The binder covers a largely hydrophobic patch on myelin P2 protein, formed by the exposed side of a helix and a few nearby loop residues.

The target sequence is: MSKILGSYVLETSHNFDEFMKALGVGLVTRKLANATSPTIIFTEKDGVYNMKTVSTVKSYDISFKIGVEFDELASDGRKCKTTFTKDGDNKLIQVQKAENGKDAKYVREFTDTHLNLSCECDGVECKRTYKRKD

The starting design, a minibinder of 91 residues, is: GERERRIEEARKLLPDVRELQVFAADALEEAQRGDEEKREAVKFKLKILKTLFDNFEVVVEYAKKDPSAKGLDKSHEYMKKRVEKVLKELQ

Backbone model:
Amino acid sequence: MSKILGSYVLETSHNFDEFMKALGVGLVTRKLANATSPTIIFTEKDGVYNMKTVSTVKSYDISFKIGVEFDELASDGRKCKTTFTKDGDNKLIQVQKAENGKDAKYVREFTDTHLNLSCECDGVECKRTYKRKD
Amino acid sequence: GERERRIEEARKLLPDVRELQVFAADALEEAQRGDEEKREAVKFKLKILKTLFDNFEVVVEYAKKDPSAKGLDKSHEYMKKRVEKVLKELQ
């Protein structure tokens, strides 16, 4: 059974402000983001994944195929060439190569109970955990 | 001296103070439209912005003698009062 699909609600967050600062995100946007507890929803149909992030302030999503580079307009406004890859049955790796801005890498580890997110930009690492709600 | 040091630190934060003005203007305009589906999102946003206006008052006070910040203290106070008024109206 794929552990990726489902809904996940933010539980803990470490160093997120510093990570966003490394990406060049402005203070007001960082304060709004730090004050929210987003839900992340993964669905799939016919090999196309959708990752939706829902919060009080905004909702956005992206669709992708594993291993296929696509143009992503990141939630922070960076235009990226982005690829999602899988590592085994329980890890999803997202690499963003920004056109004008900083590259970033996200590693998502899925368990029966949690999504563990590691974010990295310019040597700054952030870790966030989400509790599985379904 | 110490005063010059505090003024220099405040000057570094002026871009953030100006960013706050832009976000507040956008949020107030959104509130004026009265879109019920976005009411709670606008209210949440304005609460965060109000807190930032409070936090930056000291910065604006140190910076108001900087020629590049002319009038920023007055616009900061004006926008803070507008945000507070609209928050009360949205309750």
């Amino acid at each position: 059974m794929s552990k990726i699909l489902g809904s996940y609600v933010l539980e803990t967050s470490h160093n997120f402000d510093e990570f966003m600062k490394a990406l060049g995100v402005g203070l007001v946007t960082r304060k709004l983001a730090n004050a929210t507890s987003p839900t992340i929803i993964f669905t799939e149909k016919d090999g196309v994944y959708n990752m939706k992030t829902v919060s009080t302030v905004k909702s956005y999503d992206i669709s992708f195929k594993i291993g296929v580079e696509f143009d992503e307009l990141a939630s922070d406004g960076r235009k990226c060439k982005t690829t999602f890859t899988k590592d085994g049955d329980n890890k999803l790796i997202q690499v963003q190569k920004a056109e004008n801005g900083k590259d970033a890498k996200y590693v998502r580890e899925f368990t029966d109970t949690h999504l563990n997110l590691s974010c990295e930009c310019d040597g700054v690492e952030c870790k966030r955990t989400y509790k599985r709600k379904d | 001296g110490e005063r010059e040091r505090r003024i220099e630190e405040a000057r570094k934060l002026l871009p953030d103070v100006r960013e706050l003005q832009v976000f507040a203007a956008d949020a107030l305009e959104e509130a004026q439209r009265g879109d019920e589906e976005k009411r709670e999102a606008v209210k949440f946003k304005l609460k965060i912005l109000k807190t930032l206006f409070d936090n930056f008052e000291v910065v604006v006070e140190y910076a108001k003698k900087d020629p590049s910040a002319k009038g920023l203290d007055k616009s900061h106070e004006y926008m803070k009062k507008r945000v507070e008024k609209v928050l009360k109206e949205l309750q």

On the target, the helical part of the patch comprises Leu27, Val28, Thr29, Lys31, Leu32 and Ala35, while Gly26, Thr36, Thr56 and Val57 lie in loops. The binder meets this surface with its first two helices. Every structure and binding outcome described here is computed, and none is measured. Each round makes mutations in the working design, meaning the best binder so far, and is judged against it.

In the binder's second helix, Ile48 rests against the target's Lys31, Leu32 and Ala35, and Leu52 against the target's Val28 and Lys31. Could phenylalanine in place of both Ile48 and Leu52 cost the binder some of its grip? Yes, the predicted grip loosens sharply, and no reliable bound arrangement emerges. Two aromatic rings may be too bulky to fit against the target's helix.

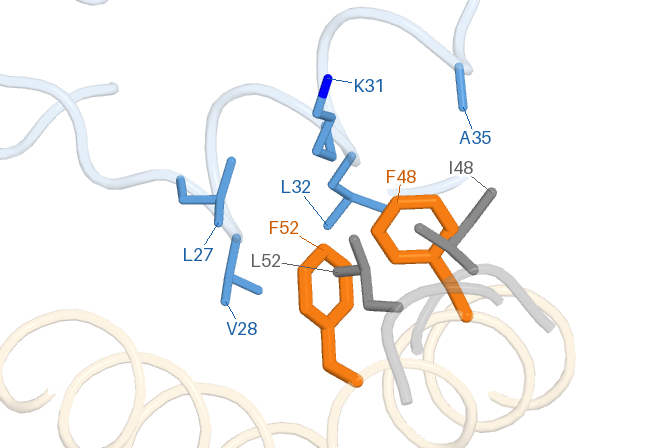
Phenylalanines in place of Ile48 and Leu52 near the target's Val28, Lys31, Leu32 and Ala35, with old side chains gray, new ones orange and target residues blue. The close-ups each come from a single predicted structure, whose polar contacts are dashed; the discussion ignores those that don't recur across predictions.

On the same binder helix, Val42 makes no lasting contact, while Phe44 lies against the target's Ala35, Thr36, Thr56 and Val57. Does leucine in place of Val42, with lysine in place of Phe44, improve binding? No, predicted binding is worse. Leu42 stays out of contact. Lys44 hydrogen-bonds to the target's Ala35 backbone but packs only against its Thr56, and the binder's Ile48 loses the target's Lys31 and Ala35. New hydrogen bonds from the binder's Asp16 and Glu19 apparently cannot make up for the lost packing.

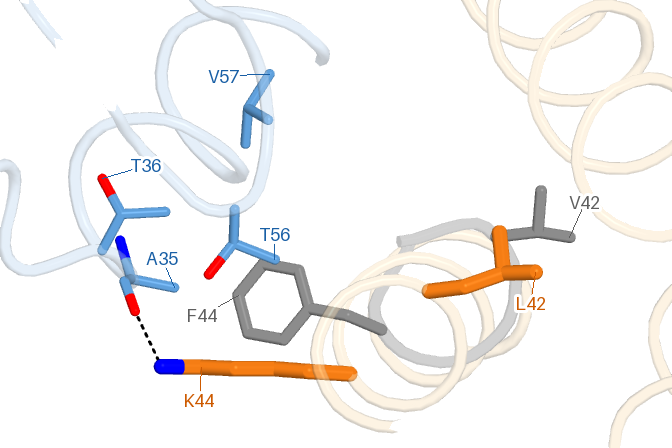
Lysine in place of Phe44 and leucine in place of Val42, with the target's Ala35, Thr36, Thr56 and Val57.

The binder's Leu49, also in the second helix, only grazes the target's Val28, whereas Leu52 sits against that valine and the target's Lys31. Would you expect glutamate in place of Leu49 and lysine in place of Leu52 to help the binder engage? No, they are predicted to hinder engagement severely. The binder shifts to a different position, with Lys52 against the target's Thr56 and Glu49 making no stable contact. Charged groups probably suit the original hydrophobic contact poorly.

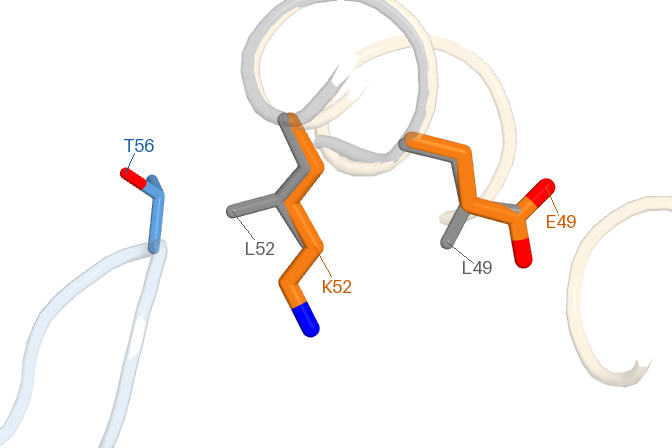
Lysine in place of Leu52 and glutamate in place of Leu49, with the target's Thr56 and the old binder overlaid on the new pose.

From the binder's first helix, Glu19 touches the target's Gly26 and Val28 and hydrogen-bonds to the backbone of its Leu27 and Val28. Leu52 covers the target's Val28 and Lys31. Could leucine in place of Glu19 and proline in place of Leu52 weaken the binder's hold? Yes, the modelled hold is far weaker, with no trustworthy placement. A leucine side chain cannot form those hydrogen bonds, and proline tends to disrupt helices, so either could be responsible.

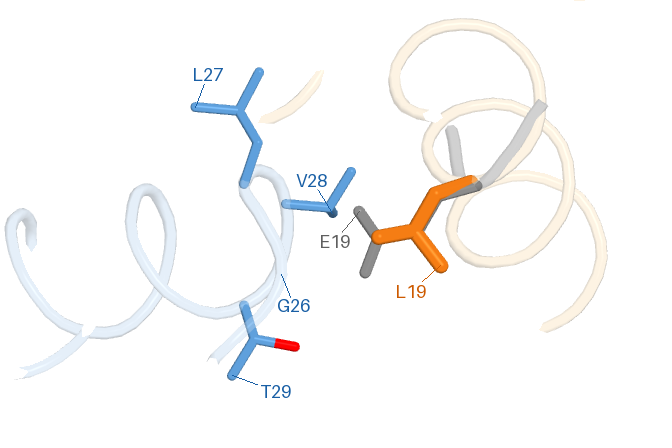
Leucine in place of Glu19, overlaid on the earlier pose beside the target's Gly26 through Thr29.

Phe23, in the binder's first helix, leans on the target's Val28 and Leu32, while Asn55 in the second has no consistent partner. Does methionine in place of Phe23, with glutamate in place of Asn55, improve binding? Yes, predicted binding improves, and both mutations enter the working design. Met23 contacts the target's Val28 and Thr29, and Glu55 remains uninvolved. The binder's Glu19 gains hydrogen bonds to the backbone and side chain of the target's Thr29, although Ile48 and Phe56 ease away from the target's Lys31 and Leu27, respectively. A slimmer residue at 23 may let Glu19 settle better, but the two mutations' effects cannot be separated.

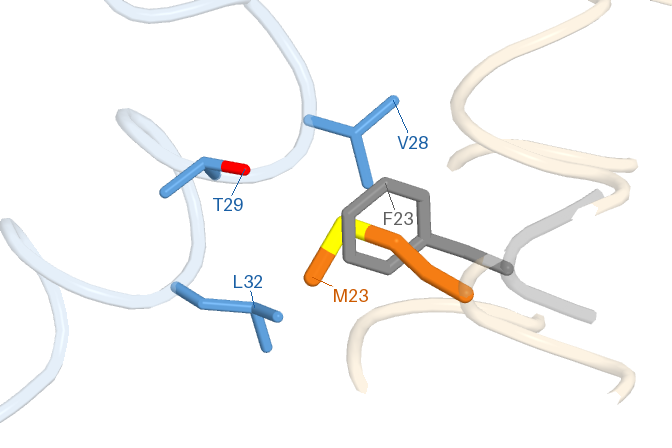
Methionine in place of Phe23, with the target's Val28, Thr29 and Leu32.

The binder's Glu19 now hydrogen-bonds to the target's Leu27, Val28 and Thr29, and Ile48 meets the target's Leu32 and Ala35. Would you expect leucine in place of both Glu19 and Ile48 to help engagement? No, the prediction is that they hinder it. Leu48 keeps the same partners, but Leu19 only brushes the target, and the binder's Leu20 and Met23 lose their packing. Although the binder's Asp16 picks up backbone hydrogen bonds, losing those of Glu19 is the likelier influence.

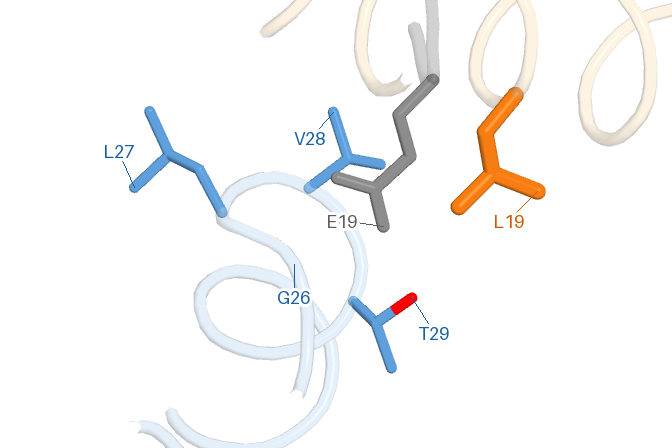
Leucine in place of Glu19, with the target's Gly26 through Thr29.

Leu20, in the binder's first helix, touches the target's Val28, and Phe44 spans the target's Ala35, Thr36, Thr56 and Val57. Could isoleucine in place of Leu20 and arginine in place of Phe44 cost the binder some grip? Yes, the computed grip loosens greatly, leaving the binder's position uncertain. Arginine may be a poor substitute for a nonpolar ring, and isoleucine's branching near the backbone could add strain.

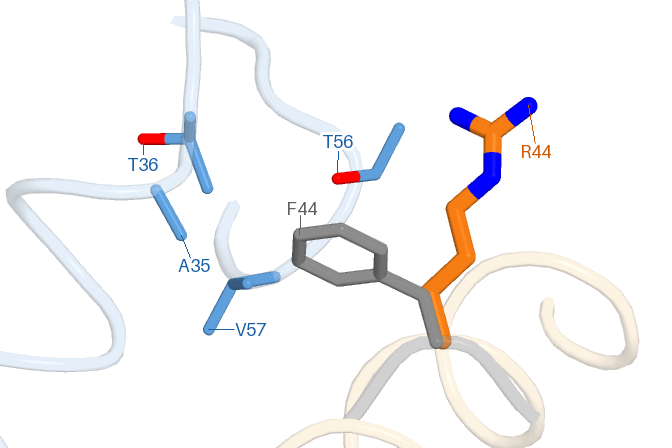
Arginine in place of Phe44, with the target's Ala35, Thr36, Thr56 and Val57.

Along the binder's first helix, Met23 contacts the target's Val28 and Thr29, while Gln32 makes no regular contact. Does valine in place of Met23, with glutamate in place of Gln32, improve binding? Yes, binding is predicted to improve, and the working design takes on both. Val23 sits against the target's Val28, Glu32 stays clear of the interface, and the binder's Leu49 now reaches the target's Leu32. Compact valine may allow a closer fit, though the added negative charge could also favor this lysine-rich target.

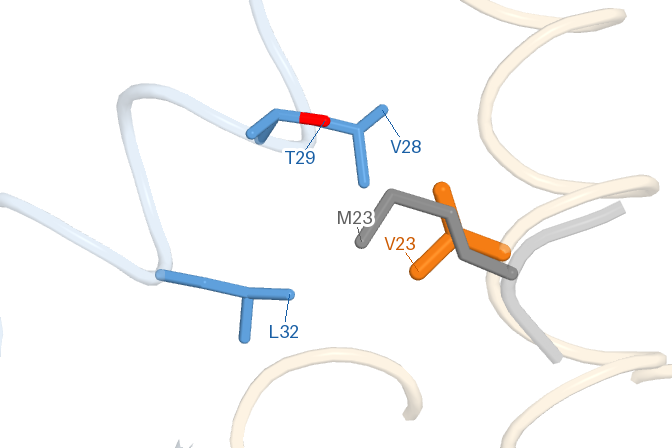
Valine in place of Met23, with the target's Val28, Thr29 and Leu32.

The binder's Glu19 still bonds to the target's backbone from Leu27 to Thr29, and Leu52 still covers the target's Val28 and Lys31. Would you expect tyrosine in place of Glu19 and aspartate in place of Leu52 to help? No, predicted engagement suffers badly, and no convincing complex forms. Tyrosine probably cannot reproduce the carboxylate's hydrogen bonds, while aspartate puts charge against a hydrophobic surface.

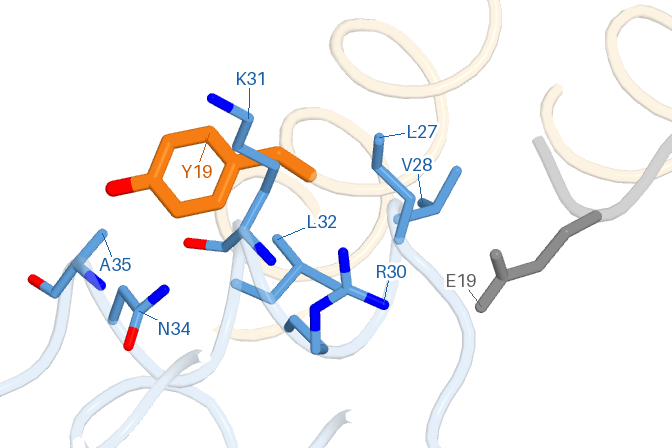
Tyrosine in place of Glu19, overlaid on the earlier pose with target residues including Leu27, Val28, Lys31 and Leu32.

In the working design, Phe44 lies on the target's Ala35, Thr56 and Val57, and Leu52 on its Val28 and Lys31. Could glycine in place of Phe44 and glutamate in place of Leu52 loosen the binder's grip? Yes, the predicted loss is large, and the binder cannot be placed with confidence. The likely reason is that the second helix gives up hydrophobic packing at both ends of its contact surface.

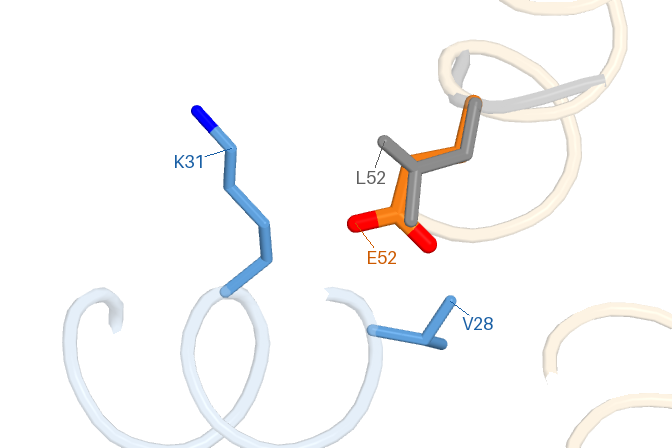
Glutamate in place of Leu52, overlaid on the earlier pose beside the target's Val28 and Lys31.

Asp16, in the binder's first helix, rests on the target's Leu27, a turn away from Glu19 and its hydrogen bonds to the target's backbone. Does lysine in place of both Asp16 and Glu19 improve binding? No, computed binding is much worse, with no dependable bound structure. Backbone NH groups at the start of a helix welcome hydrogen-bond acceptors, so positively charged donors are probably a mismatch here.

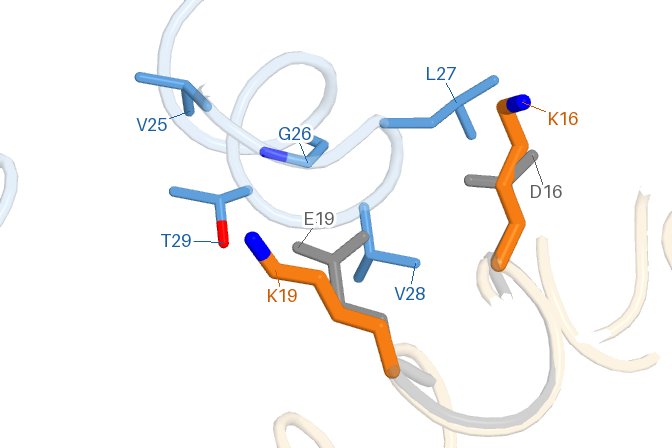
Lysines in place of Asp16 and Glu19, overlaid on the earlier pose beside the target's Val25 through Thr29.

Lys45, in the binder's second helix, lies against the target's Leu32, while Glu19 holds the target's Leu27, Val28 and Thr29. Would you expect glutamine in place of Glu19 and methionine in place of Lys45 to aid engagement? No, they are predicted to hinder it greatly. Met45 touches the target's Leu32 and Val57, and the binder's Ala41 meets the target's Thr56, but Gln19 retains only a hydrogen bond to the target's Thr29. The extra packing seemingly cannot replace the backbone bonds, which suggests that glutamate's carboxylate matters beyond its shape.

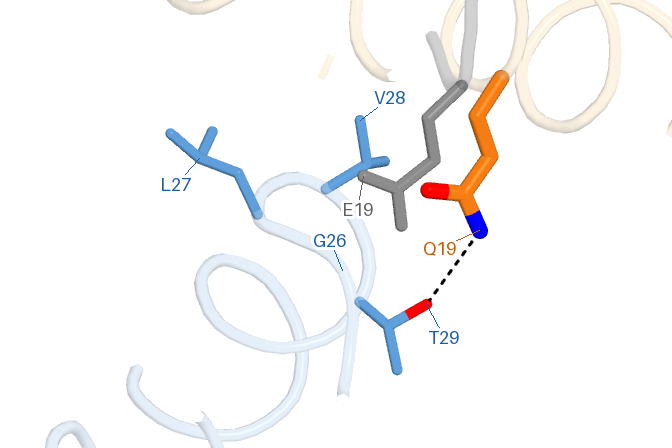
Glutamine in place of Glu19, with the target's Gly26 through Thr29.

The target's Leu27 is contacted by the binder's Asp16 and, faintly, by Phe56 of its second helix. Could tyrosine in place of Asp16 and valine in place of Phe56 cost the binder some hold? Yes, the expected hold weakens drastically, and its placement becomes unreliable. Exchanging a small acid for a bulky ring may be the cause, or a smaller residue at 56 may disturb the binder's own packing.

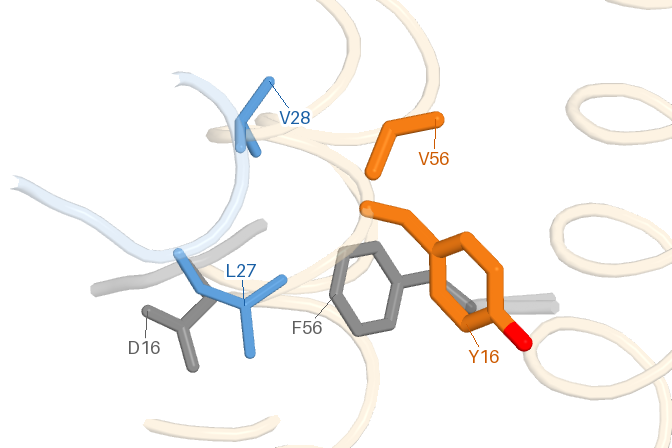
Tyrosine in place of Asp16 and valine in place of Phe56, overlaid on the earlier pose beside the target's Leu27 and Val28.

Ala41, in the binder's second helix, just skims the target's Thr56, while Asp16 meets the target's Leu27. Does valine in place of Asp16, with glutamine in place of Ala41, improve binding? No, predicted binding is far worse, and no clear docking arrangement appears. Valine might seem a natural partner for leucine, but the acid's charge may matter more, or glutamine may crowd the target's loop.

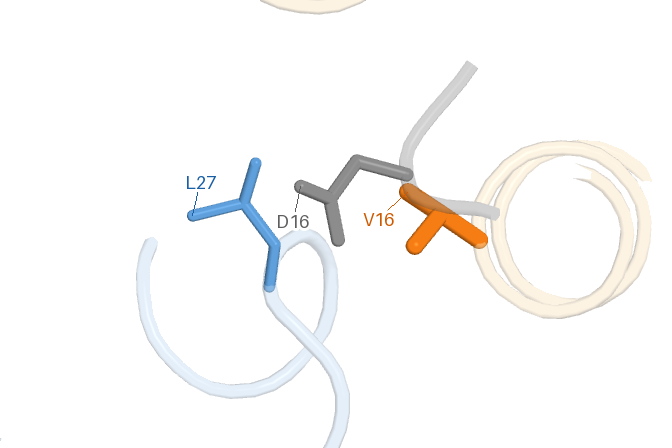
Valine in place of Asp16, with the target's Leu27.

The binder's Asp16 and Leu20 sit against the target's Leu27 and Val28, respectively. Would you expect alanine in place of Asp16 and phenylalanine in place of Leu20 to help the binder engage? No, modelled engagement is much poorer. Ala16 keeps its contact, while Phe20 scarcely reaches the target's Val28, which the binder's Phe56 now touches. These modest contact changes do not explain so large a loss.

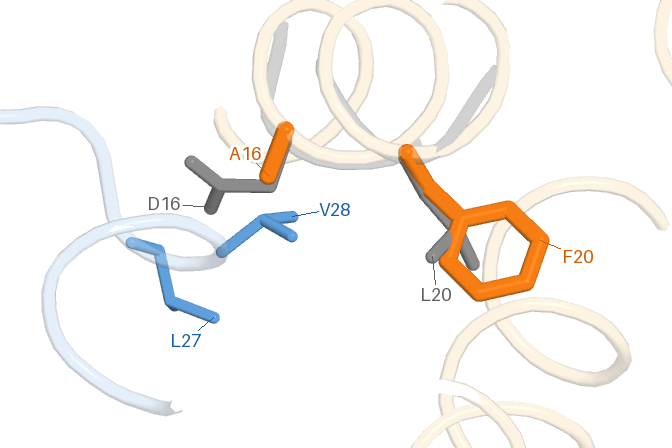
Alanine in place of Asp16 and phenylalanine in place of Leu20, with the target's Leu27 and Val28.

The binder's Glu19 hydrogen-bonds to the start of the target's helix, where Phe56 lightly brushes the target's Leu27. Could proline in place of Glu19 and tyrosine in place of Phe56 cost some grip? Yes, the predicted grip falls away steeply, with no credible bound position. Proline is the stronger suspect, since it removes the carboxylate and may kink the binder's first helix.

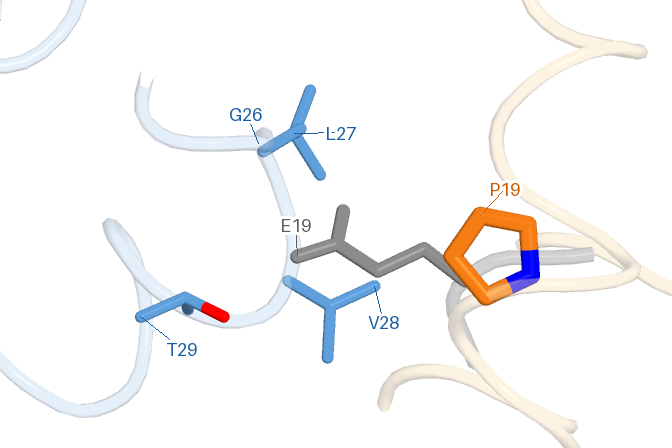
Proline in place of Glu19, overlaid on the earlier pose beside the target's Gly26 through Thr29.

The binder's Val23 touches the target's Val28, and Phe44 covers the target's Ala35, Thr56 and Val57. Does alanine in place of Val23, with tyrosine in place of Phe44, improve binding? No, it makes predicted binding worse. Ala23 hardly reaches its partner. Tyr44 contacts the target's Ala35 and hydrogen-bonds to its backbone, but leaves the target's Thr56 and Val57, with the binder's Ala41 taking up the threonine. Alanine may be too small, and the hydroxyl may draw the ring away from the loop.

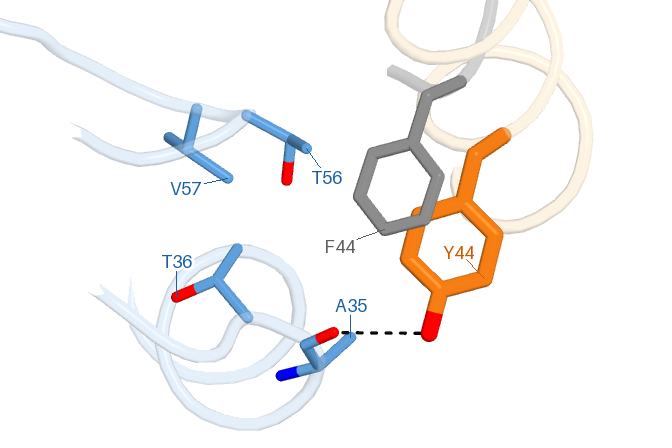
Tyrosine in place of Phe44, with the target's Ala35, Thr36, Thr56 and Val57.

With the binder's Leu20 on the target's Val28, and Phe44 on the target's Ala35, Thr56 and Val57, would you expect phenylalanine in place of Leu20 and valine in place of Phe44 to help? No, they are predicted to hinder engagement heavily. Phe20 keeps its partner, but Val44 has no lasting contact, probably because it is too short. New packing by the binder's Ala41, Ile48 and Phe56 does not appear to compensate.

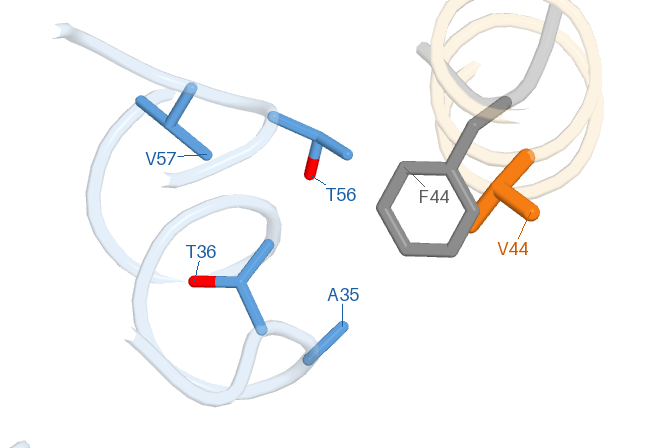
Valine in place of Phe44, with the target's Ala35, Thr36, Thr56 and Val57.

The best design overall carries valine in place of Phe23, reached by way of methionine, and glutamate in place of both Gln32 and Asn55. It is predicted to bind far better than the starting design, and its interface is modelled with confidence.

Its sequence is: GERERRIEEARKLLPDVRELQVVAADALEEAERGDEEKREAVKFKLKILKTLFDEFEVVVEYAKKDPSAKGLDKSHEYMKKRVEKVLKELQ

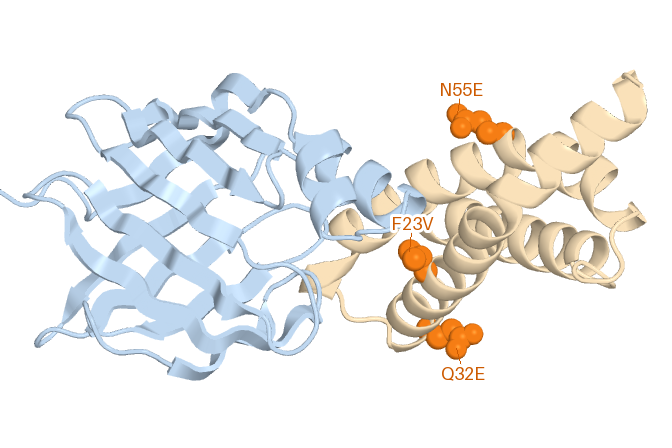
The whole final complex, with the target pale blue, the binder pale orange and side chains that differ from the start as orange spheres.

The predictions favor a binder that pairs an acidic anchor with well-fitted hydrophobic packing, although mutations come in pairs throughout, so each position's role is an inference. The anchor is the binder's Glu19, whose carboxylate hydrogen-bonds to the backbone of the target's Leu27, Val28 and Thr29 and to the threonine's side chain. Every design that replaces it fares worse, even with glutamine, as does every design that replaces the binder's nearby Asp16. Around the target's Val28, the predictions favor leucines at binder positions 20 and 52 and a compact hydrophobic residue at 23, where designs with valine outperform those with phenylalanine, methionine or alanine.

Farther along the patch, the binder's Lys45, Ile48 and Leu49 pack around the target's Leu32, and phenylalanine is the favored residue at binder position 44 for bridging the target's Ala35, Thr56 and Val57. Glutamates at binder positions 32 and 55 accompany the gains without making steady contact. The predictions argue against charge at 44 or 52, aromatic bulk at 20, 48 or 52, small residues at 44, proline in either contacting helix, and trading the packing of Phe44 for a new hydrogen bond.